Mutation trials on a nanobody against a VOC domain-containing protein

The target is a VOC domain-containing protein from Actinomycetota.

Target sequence: MPRTIFVDLPVEDLDASRAFSTALGSSVDPRCSDDSAACVVVDETICVMLLTRARSSDSITGEVGDPGATEVISALSASSREEVGDLLARALGADGQPWRPVMDEDSVYGASVQEPDGHVWEFFVMGAPVMEAPAT

Starting nanobody, numbered sequentially along the chain: EVQLVESGGGLVQPGGSLRLSCAASGRTNSVDYYGWFRQAPGQEREFVALISTNGGRTDYSDSAKGRFTISRDNAKNTVYLQMNSLKPEDTGVYFCAAFNLVGDRSVYWGQGTQVTVSS

The predicted pose of the binder on its target:
Amino acid sequence: MPRTIFVDLPVEDLDASRAFSTALGSSVDPRCSDDSAACVVVDETICVMLLTRARSSDSITGEVGDPGATEVISALSASSREEVGDLLARALGADGQPWRPVMDEDSVYGASVQEPDGHVWEFFVMGAPVMEAPAT
Amino acid sequence: EVQLVESGGGLVQPGGSLRLSCAASGRTNSVDYYGWFRQAPGQEREFVALISTNGGRTDYSDSAKGRFTISRDNAKNTVYLQMNSLKPEDTGVYFCAAFNLVGDRSVYWGQGTQVTVSS
């Protein structure tokens, strides 16, 4: 049986975070969503639980993390350089901010955005530039 | 510095059609993508459609797919959104956006055009 990951992220404005997620092509599962939580389906086995900061605080011992600090970068594979660009444009249009410059290295092409709540997303593709070069 | 002016909004009955236009001016040669976004009162702005300036590749939100078509007239620097089978849920202000992703990753917005689908 394949495992499923649920990543719980605290957010200040649940409606804004839901709109960001759907702009990137994820869907919201209403069966596990309510006014304090949104169940975002990123892929068949990848879910993100967006929780209001109050709901997050009730679920942990200790403090909800500082939005100004980066502990986690959530990196999603993309199928092409073009898809990386599409995702970056969609995220910026949904009030994401650019986080670091586009990464164009020998083995990886990637882009990153930061949500208003400080959560960082990356989109990347591996190895594509070498395979696309014309034969000489 | 890209200026965008939307037009073509209006009142339409459910099932009807509208064609939105977005005239772009200024430093348009640096734009990598154009897009349409919409916002209903009290709601967050949501993605509708995207078109690349290189090759004209398009992408759509789930709610727009199959009903809306984004296109571009390169000679006129104009982006269109053909909206068919309109529903009351499509009501909102439609914004054109221009993206400079390769350069400074800037986004430029138009002032928006109102679309109202009344039952």

All structures and binding outcomes here are computed predictions, not measurements.

Trial 1 makes Y33→D/L50→F in the binder. Y33, in CDR1, rests on target G85 and D86 and hydrogen-bonds to D86; L50, in CDR2, touches target D86 and A89. The pair is predicted to bind more loosely than the starting design. No reliable binding pose emerges, but an aspartate at 33 would plausibly repel target D86.

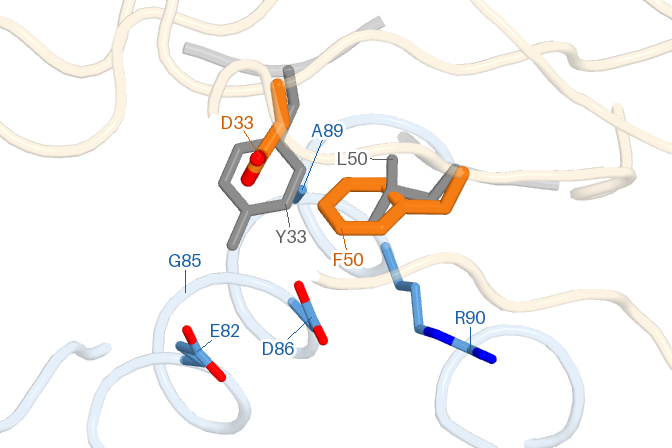
Y33→D/L50→F near target G85, D86 and A89, with old side chains gray, new ones orange and target residues blue. Here and below, any dashes link polar atoms that lie close in one sampled model; some don't hold up in repeat predictions, and the text doesn't count them.

Trial 2 makes D59→A/F99→W/L101→M. D59, in CDR2, forms a salt bridge with target R90 while lying near the like-charged D86. In CDR3, F99 covers target A89, L92 and G93, and L101 covers G85, L88 and A89. This variant is a weaker predicted binder than the start. Its contacts are uncertain; the salt bridge is necessarily lost, and tryptophan may fit poorly against the target helix.

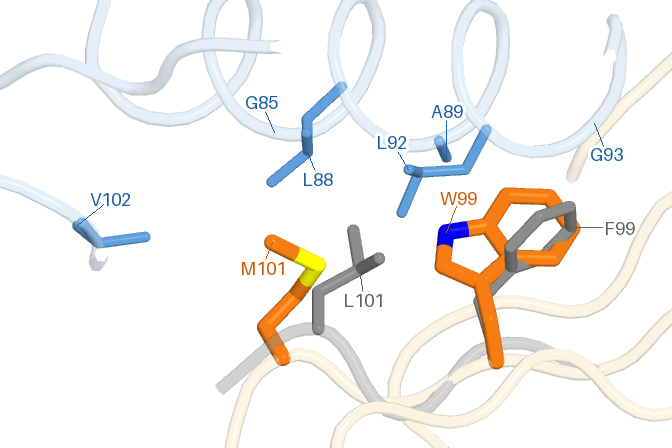
F99→W/L101→M, overlaid on the earlier pose, beside target L88, A89, L92 and G93.

Trial 3 makes L50→N/R57→K in CDR2. L50 meets target D86 and A89, while R57 lies against target E82 and pairs with D86. In short, the prediction is worse binding than the start. The variant cannot be placed with confidence. Lysine keeps the charge, so the cost may lie in losing leucine's nonpolar surface or arginine's reach and hydrogen-bonding geometry.

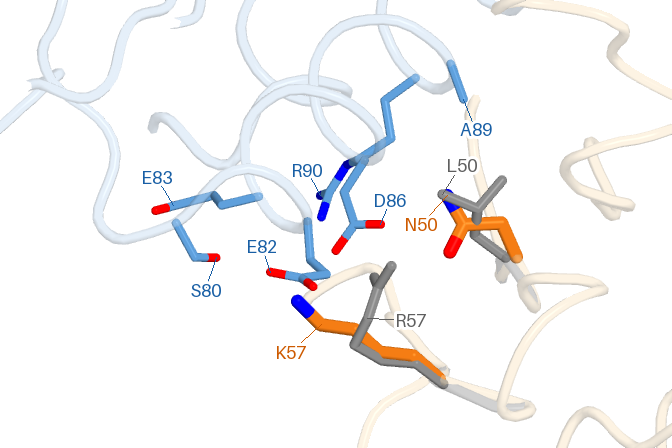
L50→N/R57→K, overlaid on the earlier pose, beside target E82, D86 and A89.

Trial 4 makes Y33→I/R57→N/F99→Y. Binder Y33 and R57 both make polar contacts with target D86, and F99 sits over target A89, L92 and G93. Against the target, the variant is predicted to perform worse than the start. Its pose is unresolved, perhaps because D86 loses both its hydrogen bond from tyrosine and its positive partner.

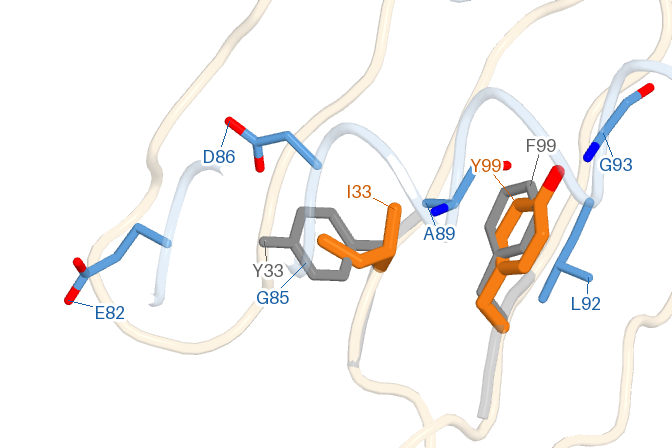
Y33→I/F99→Y, superposed on the earlier pose, with target G85, D86, A89 and L92.

Trial 5 makes L50→T/R57→S/L101→N. Both binder leucines touch target A89, and R57 bridges to target D86. Predicted binding is looser than for the start. No dependable contacts can be read, though these smaller or more polar side chains probably cover the helix less well and leave the charge of D86 unpaired.

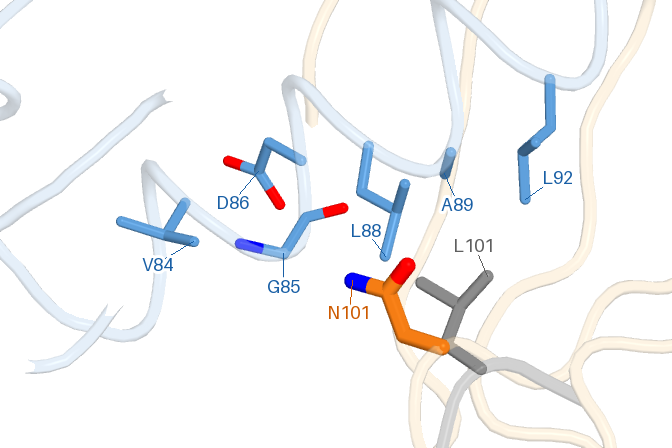
L101→N, superposed on the earlier pose, with target G85, L88 and A89.

Trial 6 makes F99→W/R105→Q in CDR3. F99 lies on target A89, L92 and G93; R105 reaches a target loop, touching P98 and hydrogen-bonding to the R100 backbone. The variant is modelled as a weaker binder than the start, which remains the best design so far. It has no well-defined pose. Tryptophan at 99 also appears in trial 2, which suggests excess bulk without isolating it.

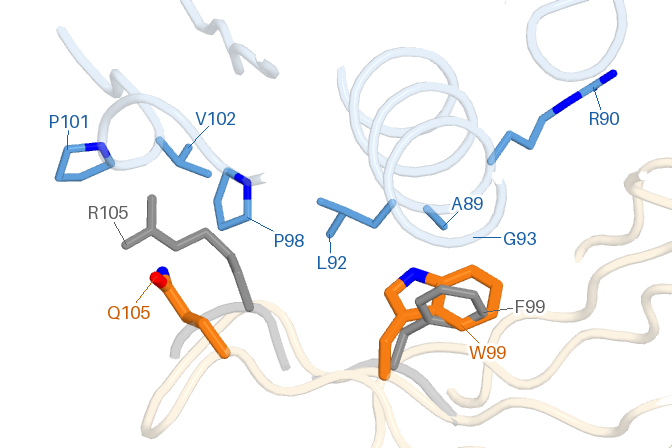
F99→W/R105→Q, laid onto the earlier pose, near target A89, L92, G93 and P98.

Trial 7 makes S52→N/N54→D/R105→Q. S52 and N54, in CDR2, have no lasting contact with the target, whereas R105 meets target P98 and the R100 backbone. In brief, predicted binding is far better, and this becomes the best design so far. Q105 keeps the P98 contact without the hydrogen bond, and N52 and D54 still make no steady contact. Elsewhere, binder Y33 gains contact with target A89, and the backbone of binder Y60 hydrogen-bonds to target R90. The CDR2 mutations may help the binder settle indirectly, but no single mutation can be credited, and Q105 is also present in the weaker trial 6 variant.

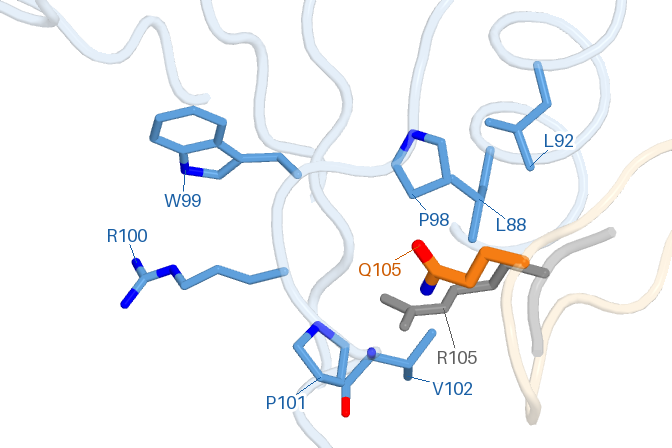
R105→Q beside target P98, R100 and P101.

Trial 8 makes D59→L/Q105→A on this new background. Binder D59 touches target D86 and pairs with R90, and Q105 rests on target P98. Against the target, the variant is expected to perform far worse than the best design so far. Its placement is uncertain. As in trial 2, the R90 salt bridge may be worth more than any relief of repulsion from D86, although alanine at 105 could also lose packing.

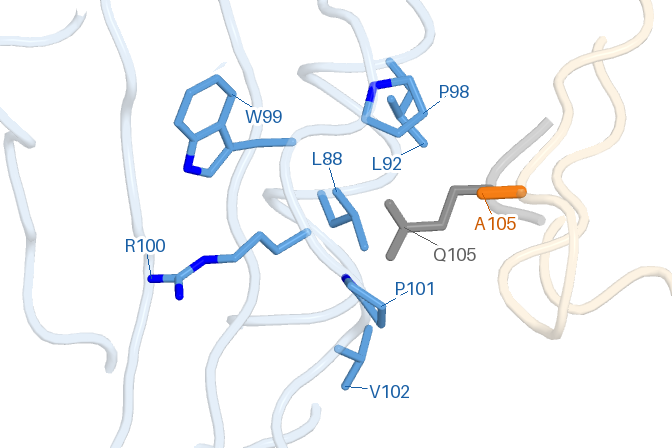
Q105→A, laid onto the earlier pose, near target P98, R100 and P101.

Trial 9 makes R57→T/F99→R/V107→N. Binder R57 pairs with target D86 and touches E82, hydrogen-bonding to its backbone; F99 and V107, both in CDR3, meet target L92. Modelled binding is far looser than for the best design so far. No credible pose results, plausibly because charged and polar groups now face a nonpolar patch while the D86 salt bridge disappears.

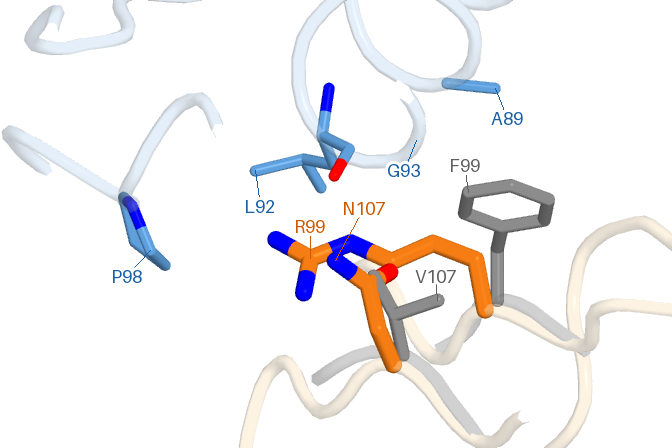
F99→R/V107→N, overlaid on the earlier pose, beside target A89, L92, G93 and P98.

Trial 10 makes R57→Q/L101→A. Binder R57 engages target E82 and D86, and L101 sits against target G85, L88 and A89. This variant is a much weaker predicted binder than the best design so far. Q57 retains only packing against E82, and A101 merely grazes target V102. The pose shifts: binder Y33 loses its hydrogen bond to D86, and framework E44 moves away from target A16 and the like-charged D13. The salt bridge and the leucine's bulk probably help hold the binder in register.

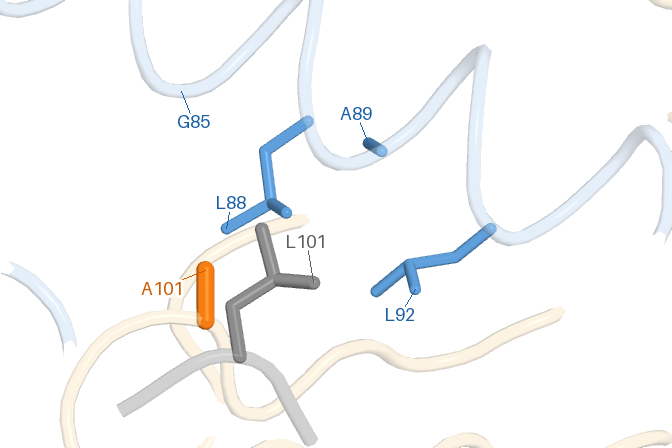
L101→A with target G85, L88, A89 and L92.

Trial 11 makes F99→R/L101→P, replacing binder residues that together cover the target helix from G85 to G93. The prediction, in short, is far worse binding than the best design so far. The new contacts cannot be assigned. Arginine would bring charge onto a nonpolar surface, and proline may distort CDR3.

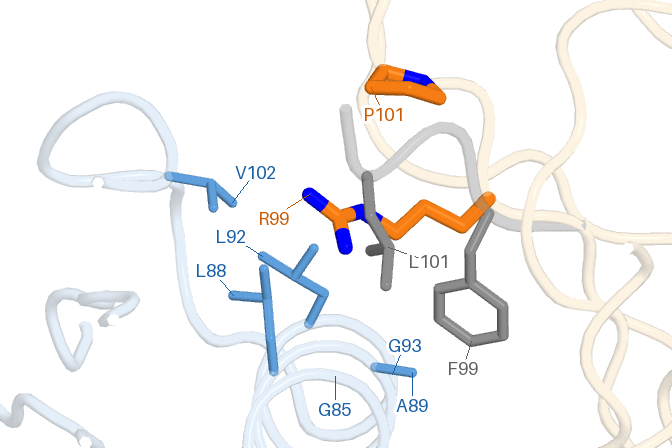
F99→R/L101→P, superposed on the earlier pose, with target G85, L88, A89 and L92.

Trial 12 makes V102→F/Q105→M in CDR3. Binder V102 has no persistent target contact, and Q105 touches target P98. Against the target, the variant is predicted to perform better than the best design so far, and both mutations carry forward. Binder F102 now meets the target's own V102, and M105 lies against target L88, P98 and P101. Added nonpolar contact is a likely reason, though the share of each mutation is unknown.

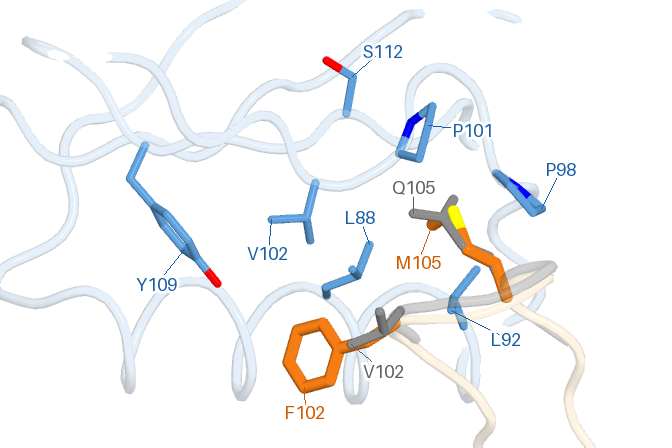
V102→F/Q105→M with target L88, P98, P101 and V102.

Trial 13 makes G55→S/M105→Q. G55, in CDR2, has no steady partner on the target, while M105 touches target L88, P98 and P101. Computed binding is tighter than for the best design so far, and this variant takes its place. Q105 rests on P98 and hydrogen-bonds to the target R100 backbone; S55 gains no lasting contact. The hydrogen bond may offset the lost packing, or serine may stiffen CDR2. Because Q105 lacks that bond in trial 7, the contacts explain the gain only partly.

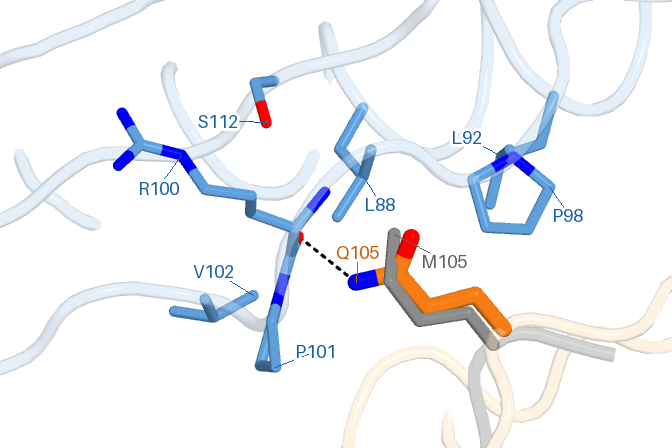
M105→Q with target L88, P98, R100 and P101.

Trial 14 makes L50→K/L101→W/V107→W. Binder L50 touches target D86 and A89, L101 touches G85, L88 and A89, and V107 touches L92. The variant is expected to be a far weaker binder than the best design so far. It adopts no reliable pose. The tryptophans may crowd the helix, and a partly buried lysine may be costly even beside D86.

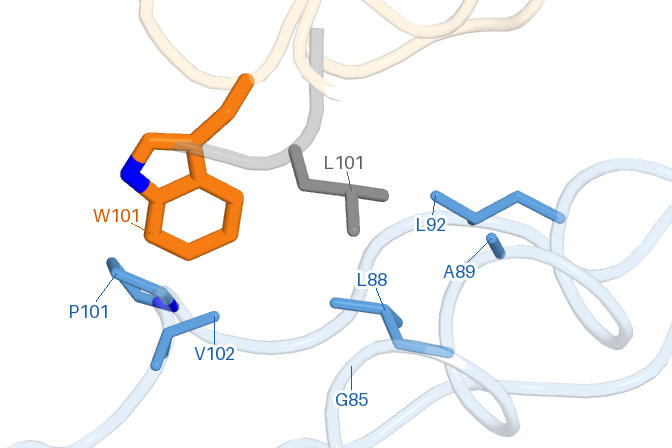
L101→W, laid onto the earlier pose, near target G85, L88, A89 and L92.

Trial 15 makes R57→P/F99→R/F102→T. Binder R57 pairs with target D86, F99 covers target A89, L92 and G93, and F102 now only brushes target Y109. Put briefly, predicted binding is far worse than for the best design so far. The pose is again uncertain. Loss of the salt bridge and, as in trials 9 and 11, a charge at 99 are plausible causes.

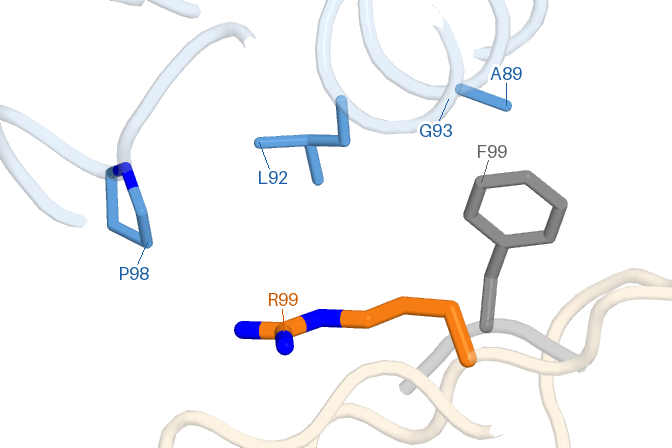
F99→R, overlaid on the earlier pose, beside target A89, L92 and G93.

The best design overall comes from trial 13. It carries S52→N/N54→D/G55→S/V102→F/R105→Q and is predicted to bind far better than the start, with a confidently modelled interface.

Final sequence: EVQLVESGGGLVQPGGSLRLSCAASGRTNSVDYYGWFRQAPGQEREFVALINTDSGRTDYSDSAKGRFTISRDNAKNTVYLQMNSLKPEDTGVYFCAAFNLFGDQSVYWGQGTQVTVSS

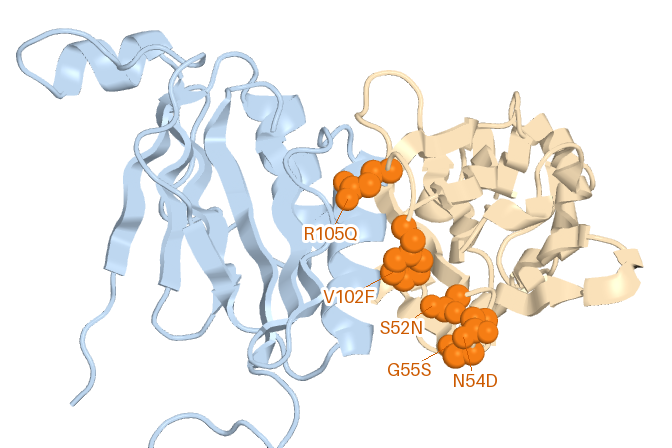
The final complex, with the target pale blue, the binder pale orange and side chains that differ from the start as orange spheres.

The predictions favor a binder that covers the target helix around G85 to G93 with nonpolar side chains of the original size: L50, F99, L101 and V107, supported by framework F37, F47 and W109. Around these, they favor matched polar partners, with binder Y33 and R57 on target D86, D59 and the Y60 backbone on target R90, and R45 on target D95. There is more latitude beside the target loop at P98, where binder position 105 accepts glutamine or methionine and 102 accepts phenylalanine; polar substitutions at CDR2 positions 52, 54 and 55 also accompany gains. Since mutations always come in groups, individual effects remain inferences. The predictions disfavor variants that remove the partners of D86 or R90, or that put charged, polar, much smaller or bulkier side chains at the nonpolar positions facing the helix.